User: The target is 7,8-dihydroneopterin aldolase from Poribacteria bacterium.

Target sequence: MDKITIKGIRFHGYHGIHSAERKIGQKYEVDLKISLDLSTAGKNDDLTKTIDYAKIVDMVLEIGTKRSFHLFEALAESIATQILTQTLAVKVQIAVKKLSPPIEIPINYAGVEITRTKNKIVRKNQA

Starting minibinder: MIEFFDEDGRLTPEGIELLREIYRAGSEEEFEQIAQQLDDPEALKYLRLLGRQIIRQERRRRRQ

Backbone model:
Amino acid sequence: MDKITIKGIRFHGYHGIHSAERKIGQKYEVDLKISLDLSTAGKNDDLTKTIDYAKIVDMVLEIGTKRSFHLFEALAESIATQILTQTLAVKVQIAVKKLSPPIEIPINYAGVEITRTKNKIVRKNQA
Amino acid sequence: MIEFFDEDGRLTPEGIELLREIYRAGSEEEFEQIAQQLDDPEALKYLRLLGRQIIRQERRRRRQ
């Protein structure tokens, strides 16, 4: 399926199970792959049949900077849900990275990657 | 007087920039003055780890 890709969305966020993480914060990076059929938008040059990636970036920044989660899994889930409910997206792959994880060993990042689809619930009335 | 934390206890953008300047310049006296304002050993430990990661990221961005 066709995809829109947005990589390297960076912001200062206040997430983590420790109070210091939620008070002081750190830099986060979000990567997105958003699945939808792009054939109509492409063939007809029709803005209404695609997704405005600037709007997606605004959603990520709003959730990432204005909310505070204990788990970056919950941050990723919230972003994925917003994209699936507010756009034509049928599937979202999202990676959320802490770029300065609070551990002694220097690592490049700690992160989570999830995949969510709009029609995950099976409809029993069709059996 | 520079306020490092806002009313909600979060680090301000000014606090973030000053922390970066302190680690880059190696001013232990200024870092200790910031640390004395924190009555929270866990927050101080986190700040030290954060500063280490900032310095490492700065080294990776250099081009020589």

Reply: All the structures and binding effects discussed here come from computation rather than measurement.

User: The first trial is I16G, in the binder's first helix. What happens?

Reply: The starting design, our template, has no reliable placement on the target, so Ile16 has no known contacts. Computed binding stays about level, and the placement remains uncertain. Glycine removes the side chain and tends to loosen helices, but the mutation makes no evident difference here and is not kept.

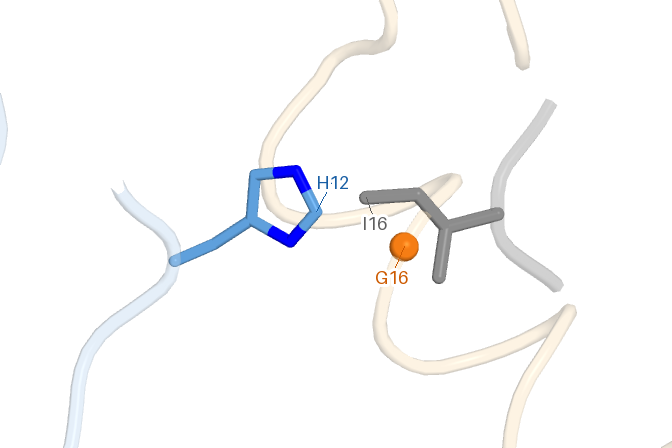
I16G near target His12, with the old side chain in gray, the new one in orange and target residues in blue. Each close-up shows one of several predicted models, with close polar atoms joined by dashes; a bond that most other predictions lack is treated as absent in the text.

User: What about Y46Q+L47R, in the third helix?

Reply: Neither Tyr46 nor Leu47 has a known partner on the target. The pair is predicted to weaken binding, and the binder stays unsettled. Replacing two largely hydrophobic side chains with polar ones may remove useful surface for packing.

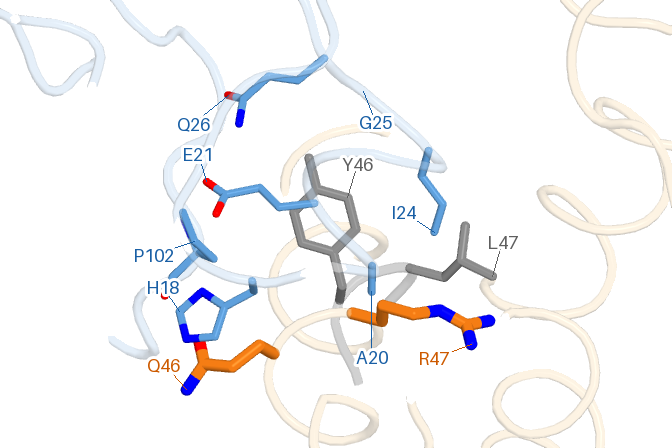
Y46Q+L47R with target residues including Ala20, Glu21, Ile24 and Pro102.

User: And L49Y, in the same helix?

Reply: Leu49's contacts are also undefined. Computed binding goes down, with no dependable contacts for tyrosine. Its ring may be too bulky or rigid for this position.

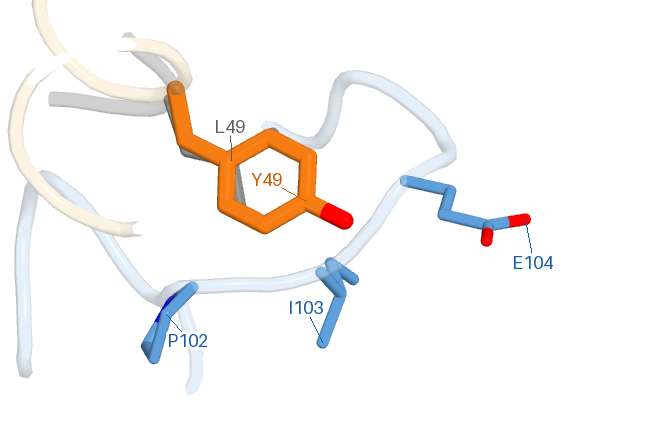
L49Y beside target Pro102, Ile103 and Glu104.

User: How does D40E+Y46L fare?

Reply: Asp40 lies in the loop before the third helix and, like Tyr46, has no established partner. The combination is expected to hurt, and the placement stays unclear. Glutamate keeps the charge, so losing the tyrosine ring is the likelier cause, though the two effects cannot be separated.

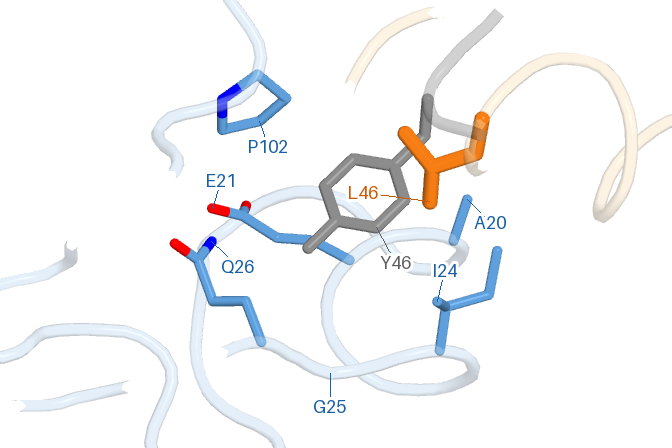
Y46L with target Ala20, Glu21, Ile24, Gly25, Gln26 and Pro102.

User: What does Y46H+L49Q do?

Reply: These positions sit about a helical turn apart, both without assigned contacts. The mutations are predicted to destabilize the complex, and no clear arrangement emerges. Both make this face of the helix more polar, which may suit it poorly.

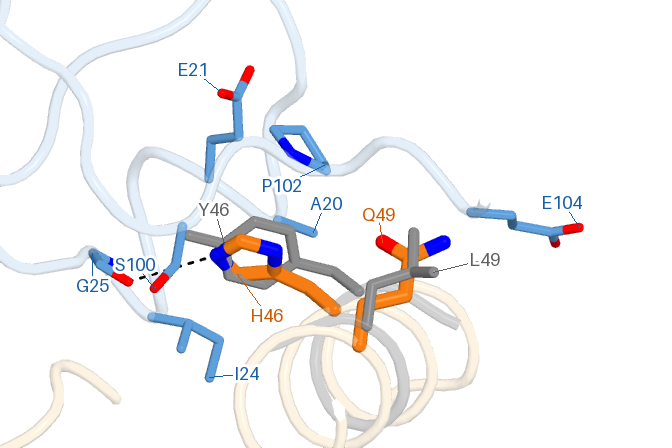
Y46H+L49Q near target Ala20, Ile24, Pro102 and Glu104.

User: What about Y46F+L49M?

Reply: The template is unchanged, so the old contacts are still unknown. Computed binding goes down, again without a trustworthy placement. Both replacements are hydrophobic, so that property alone seems insufficient. Tyrosine's hydroxyl or leucine's branched shape may matter.

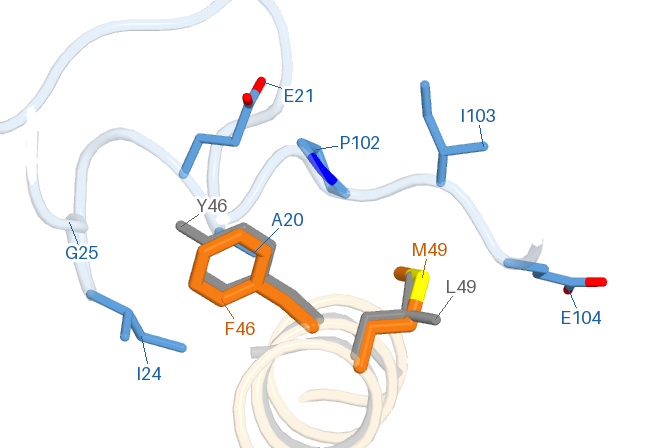
Y46F+L49M near target Glu21, Ile24, Gly25, Pro102 and Ile103.

User: And D40T+L50M?

Reply: Neither Asp40 in the loop nor Leu50 in the third helix has a defined partner. This pair is predicted to impair binding. It removes a negative charge and adds a more flexible side chain, but there are no reliable contacts to explain the result.

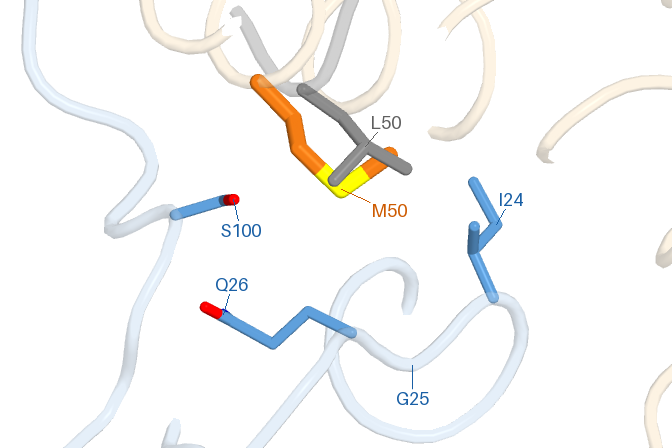
L50M with target Ile24, Gly25, Gln26 and Ser100.

User: What comes of L49P+R56K?

Reply: Leu49 and Arg56 both belong to the third helix, with contacts undetermined. The change is expected to hurt, and the binder remains unsettled. Lysine preserves the charge, whereas proline cannot donate a backbone hydrogen bond and may distort the helix.

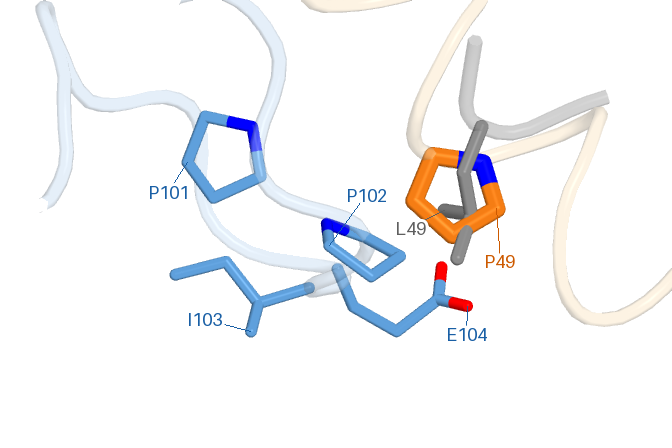
L49P beside target Pro101, Pro102, Ile103 and Glu104.

User: What about Y46R alone?

Reply: Tyr46 still has no assigned partner. Arginine is predicted to weaken binding and brings no dependable contacts. With only one mutation involved, this suggests that a flexible, charged side chain is a poor substitute for the aromatic ring.

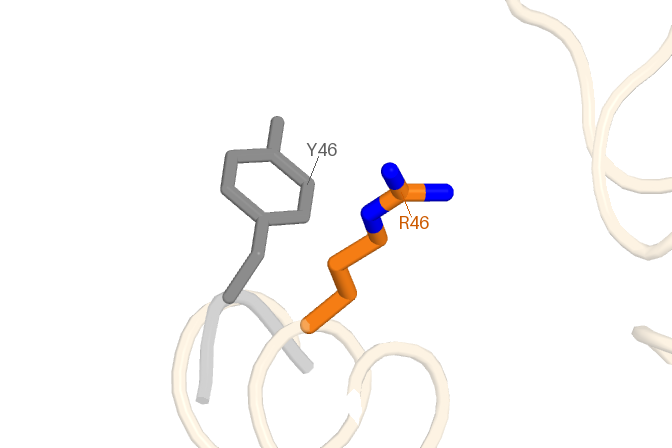
Y46R, with the old binder overlaid on the new pose and no target residue near enough to draw.

User: How about R56W+R60K?

Reply: Both arginines lie toward the end of the third helix, without known contacts. Computed binding barely changes, so the starting design remains the template. The binder does take up a defined position, however. Its Trp56 rests against target Pro106, Ile107 and Asn108, and its Lys60 hydrogen-bonds to Asn108. The contacts don't explain why no gain follows.

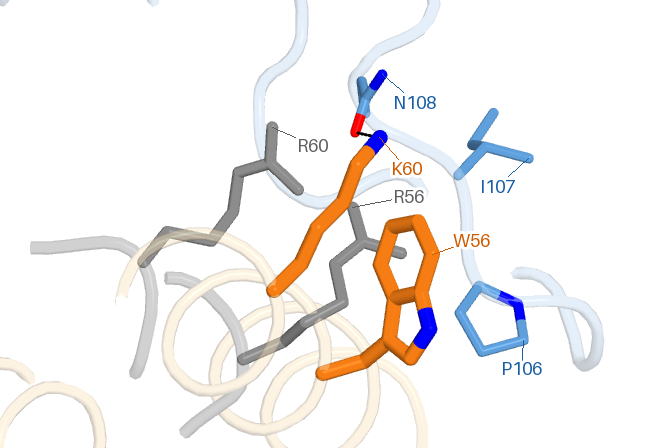
R56W+R60K with target Pro106, Ile107 and Asn108.

User: And G9D+R56W?

Reply: Gly9 sits in a loop near the binder's N-terminus and, like Arg56, has no established contacts. The pair is predicted to strengthen binding and becomes the template. Binder Asp9 lies against target Lys23 and forms a salt bridge with it, while Trp56 again covers target Pro106, Ile107 and Asn108. A broad ring suits the nonpolar proline and isoleucine, and the charge pair plausibly adds a second anchor. Neither mutation is tested alone, so they share the credit.

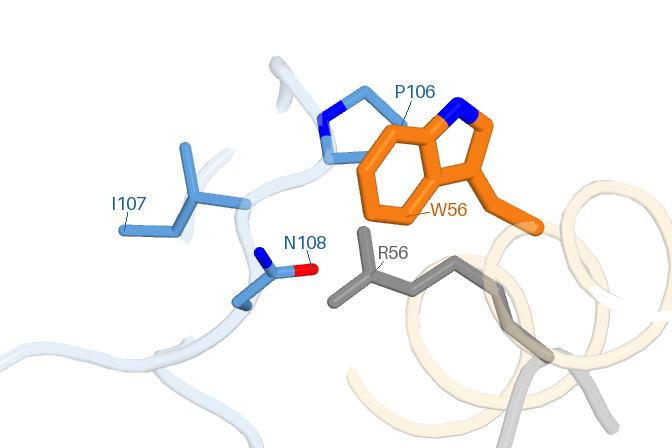
R56W against target Pro106, Ile107 and Asn108.

User: What does D40W+R60H do to this template?

Reply: Binder Asp40 makes no lasting contact with the target, while Arg60 hydrogen-bonds to target Asn108. Computed binding goes down sharply, and the defined placement is lost. Histidine may be too short to reach Asn108, or tryptophan may disturb the binder's loop.

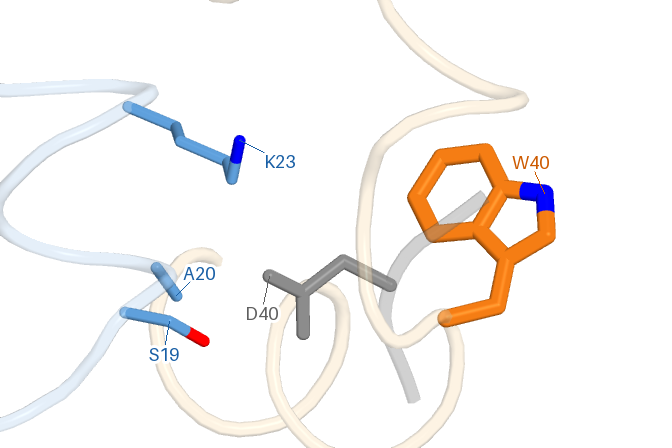
D40W near target Ser19, Ala20 and Lys23.

User: And D40A+E42L?

Reply: Asp40 has no persistent partner, and Glu42, early in the third helix, only grazes target Ala20. The pair is predicted to destabilize the complex severely, leaving the binder's position uncertain. Such sparse contacts don't explain the loss. Aspartate often caps the start of a helix, so the cause could lie within the binder, or in the removal of two negative charges.

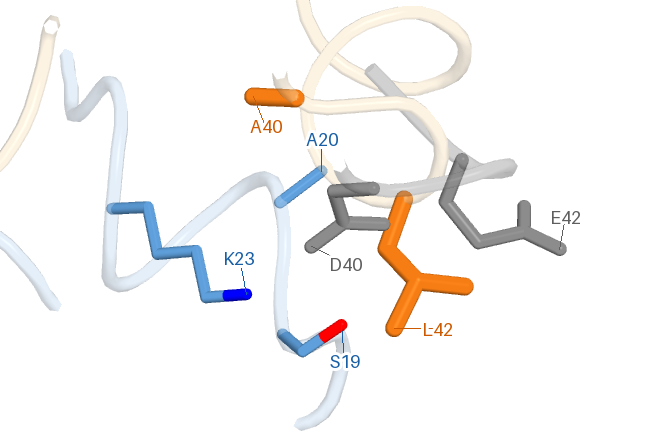
D40A+E42L overlaid on the template's pose, near target Ser19, Ala20 and Lys23.

User: What about L49V?

Reply: In this template, binder Leu49 nestles against target Pro102, Ile103 and Glu104. Valine is predicted to impair binding, and the placement becomes unreliable. It is shorter and less comfortable in a helix. Since the larger tyrosine also lowers computed binding in the starting design, leucine's particular size and shape probably suit this target loop.

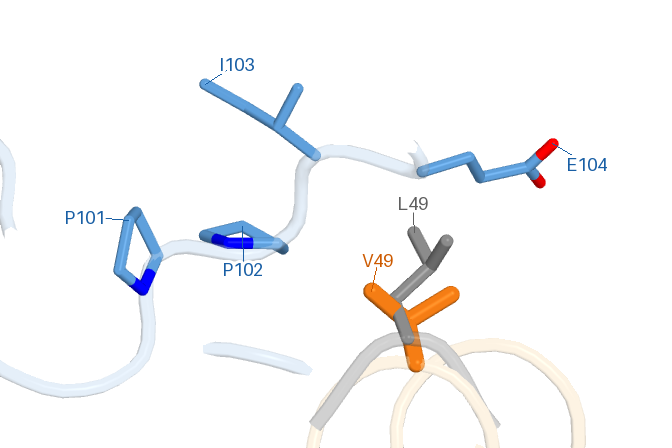
L49V beside target Pro101, Pro102, Ile103 and Glu104.

User: How does Y46H+L49M fare?

Reply: Binder Tyr46 touches target Ala20, Glu21, Ile24 and Pro102 and hydrogen-bonds to the backbone of Gly25, while Leu49 meets target Pro102 through Glu104. The combination is expected to hurt, and no dependable contacts remain. Tyrosine spans a target helix and a neighboring loop, which the smaller histidine may fail to do, though methionine could also contribute to the loss.

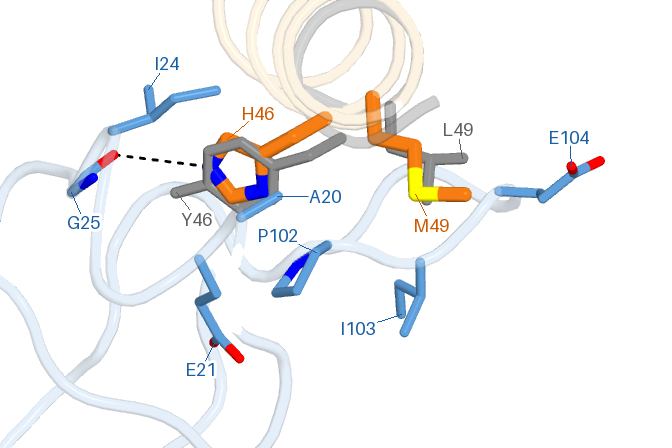
Y46H+L49M with target residues including Ala20, Ile24, Gly25, Pro102 and Glu104.

User: What happens with F31L+Q53N?

Reply: Phe31, in the binder's second helix, has no regular contact with the target. Gln53, in the third, lies against target Ser100, Pro101 and Pro106 and hydrogen-bonds to the backbone at Pro101, Ile103, Ile105 and Ile107. Computed binding goes up substantially, making this the new template.

Asn53 keeps the bond to Ile107 and the contact with Ser100, to which it now hydrogen-bonds, but gives up the rest. Binder Leu50 comes to rest on target Gln26, and Arg60 loses its bond to Asn108. The shorter amide may let the helix seat better, suggesting that fit matters more than the number of hydrogen bonds. Leu31 still has no steady target contact but could adjust the binder's core, so neither mutation earns sole credit.

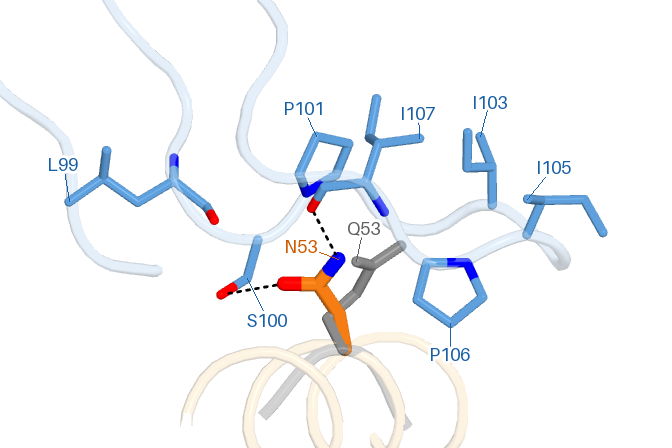
Q53N with target residues including Ser100, Pro101, Pro106 and Ile107.

User: And L11V+I16M?

Reply: Leu11, in the binder's N-terminal loop, touches target Ile24, while Ile16 has no consistent partner. Predicted binding is essentially unchanged, and the template stays. Val11 still reaches Ile24, and Met16 makes no lasting contact. Binder Glu42 and Asn53 pick up contacts with target Ala20 and Pro106, respectively, while Asn53 loses its hydrogen bond to Ser100. These small shifts may cancel out.

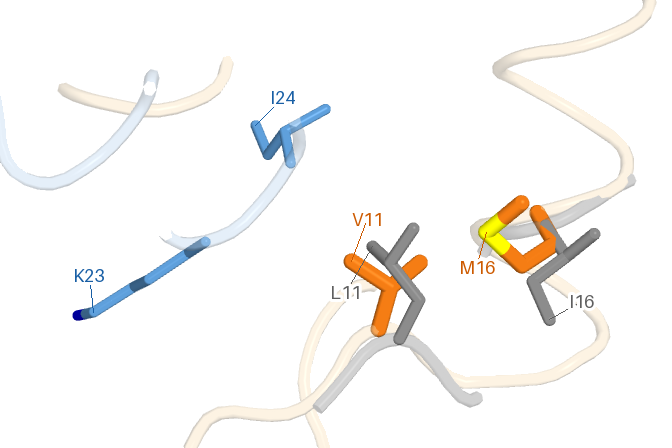
L11V+I16M with target Lys23 and Ile24.

User: What about F4M?

Reply: Phe4, in the binder's N-terminal loop, also sits against target Ile24. The mutation is predicted to improve binding and is kept. Met4 touches the same residue, so no new partner explains the gain. Its flexible chain may mold around the branched isoleucine better than a rigid ring does.

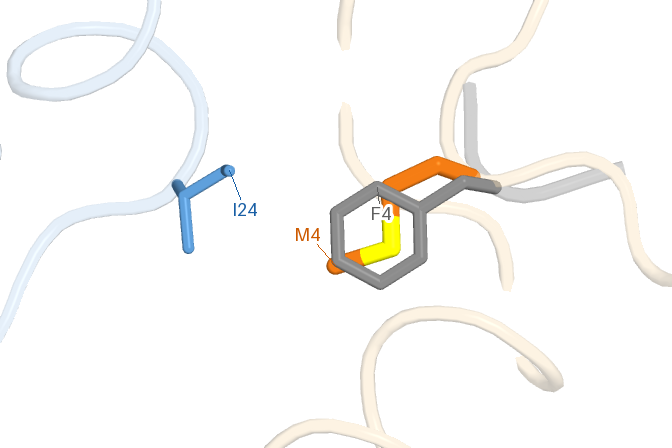
F4M against target Ile24.

User: Which design comes out best overall?

Reply: The one carrying F4M+G9D+F31L+Q53N+R56W. Its computed binding is far stronger than the starting design's, and its interface is predicted with confidence.

Final sequence: MIEMFDEDDRLTPEGIELLREIYRAGSEEELEQIAQQLDDPEALKYLRLLGRNIIWQERRRRRQ

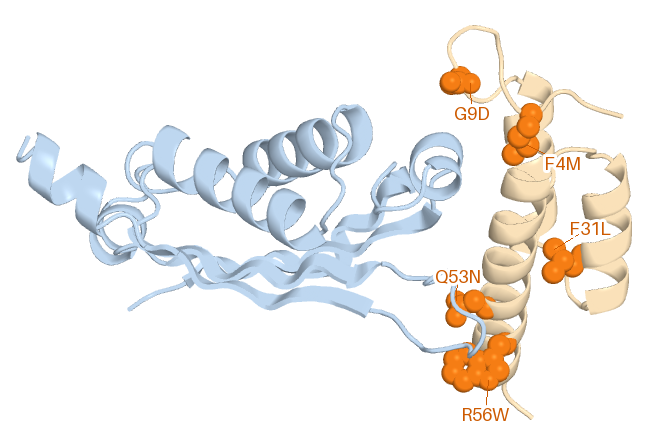
The whole final complex, with the target in pale blue, the binder in pale orange and side chains that differ from the start as orange spheres.

User: What does this target want from a binder?

Reply: The predictions favor hydrophobic side chains around target Ile24, supplied by binder Met4, Phe5, Leu11, Leu19, Tyr46 and Leu47, with an acidic residue at position 9 facing target Lys23. Tyr46 is central, reaching target Pro102 while hydrogen-bonding to Gln26 and the Gly25 backbone. Nearby, binder Leu50 meets target Gln26, and binder Tyr23 hydrogen-bonds to the backbone of target Lys27.

Along the target loop from Leu99 to Asn108, they favor a helix offering leucine at 49, a short amide at 53 and a broad aromatic ring at 56. Binder Arg52 adds a salt bridge to target Glu104 and Gln57 bonds to the loop's backbone, though neither is varied in these trials.

They argue against replacing Tyr46 or Leu49, even with similar side chains. They also advise caution at Asp40, since every paired change involving it lowers computed binding despite its lack of steady contact with the target.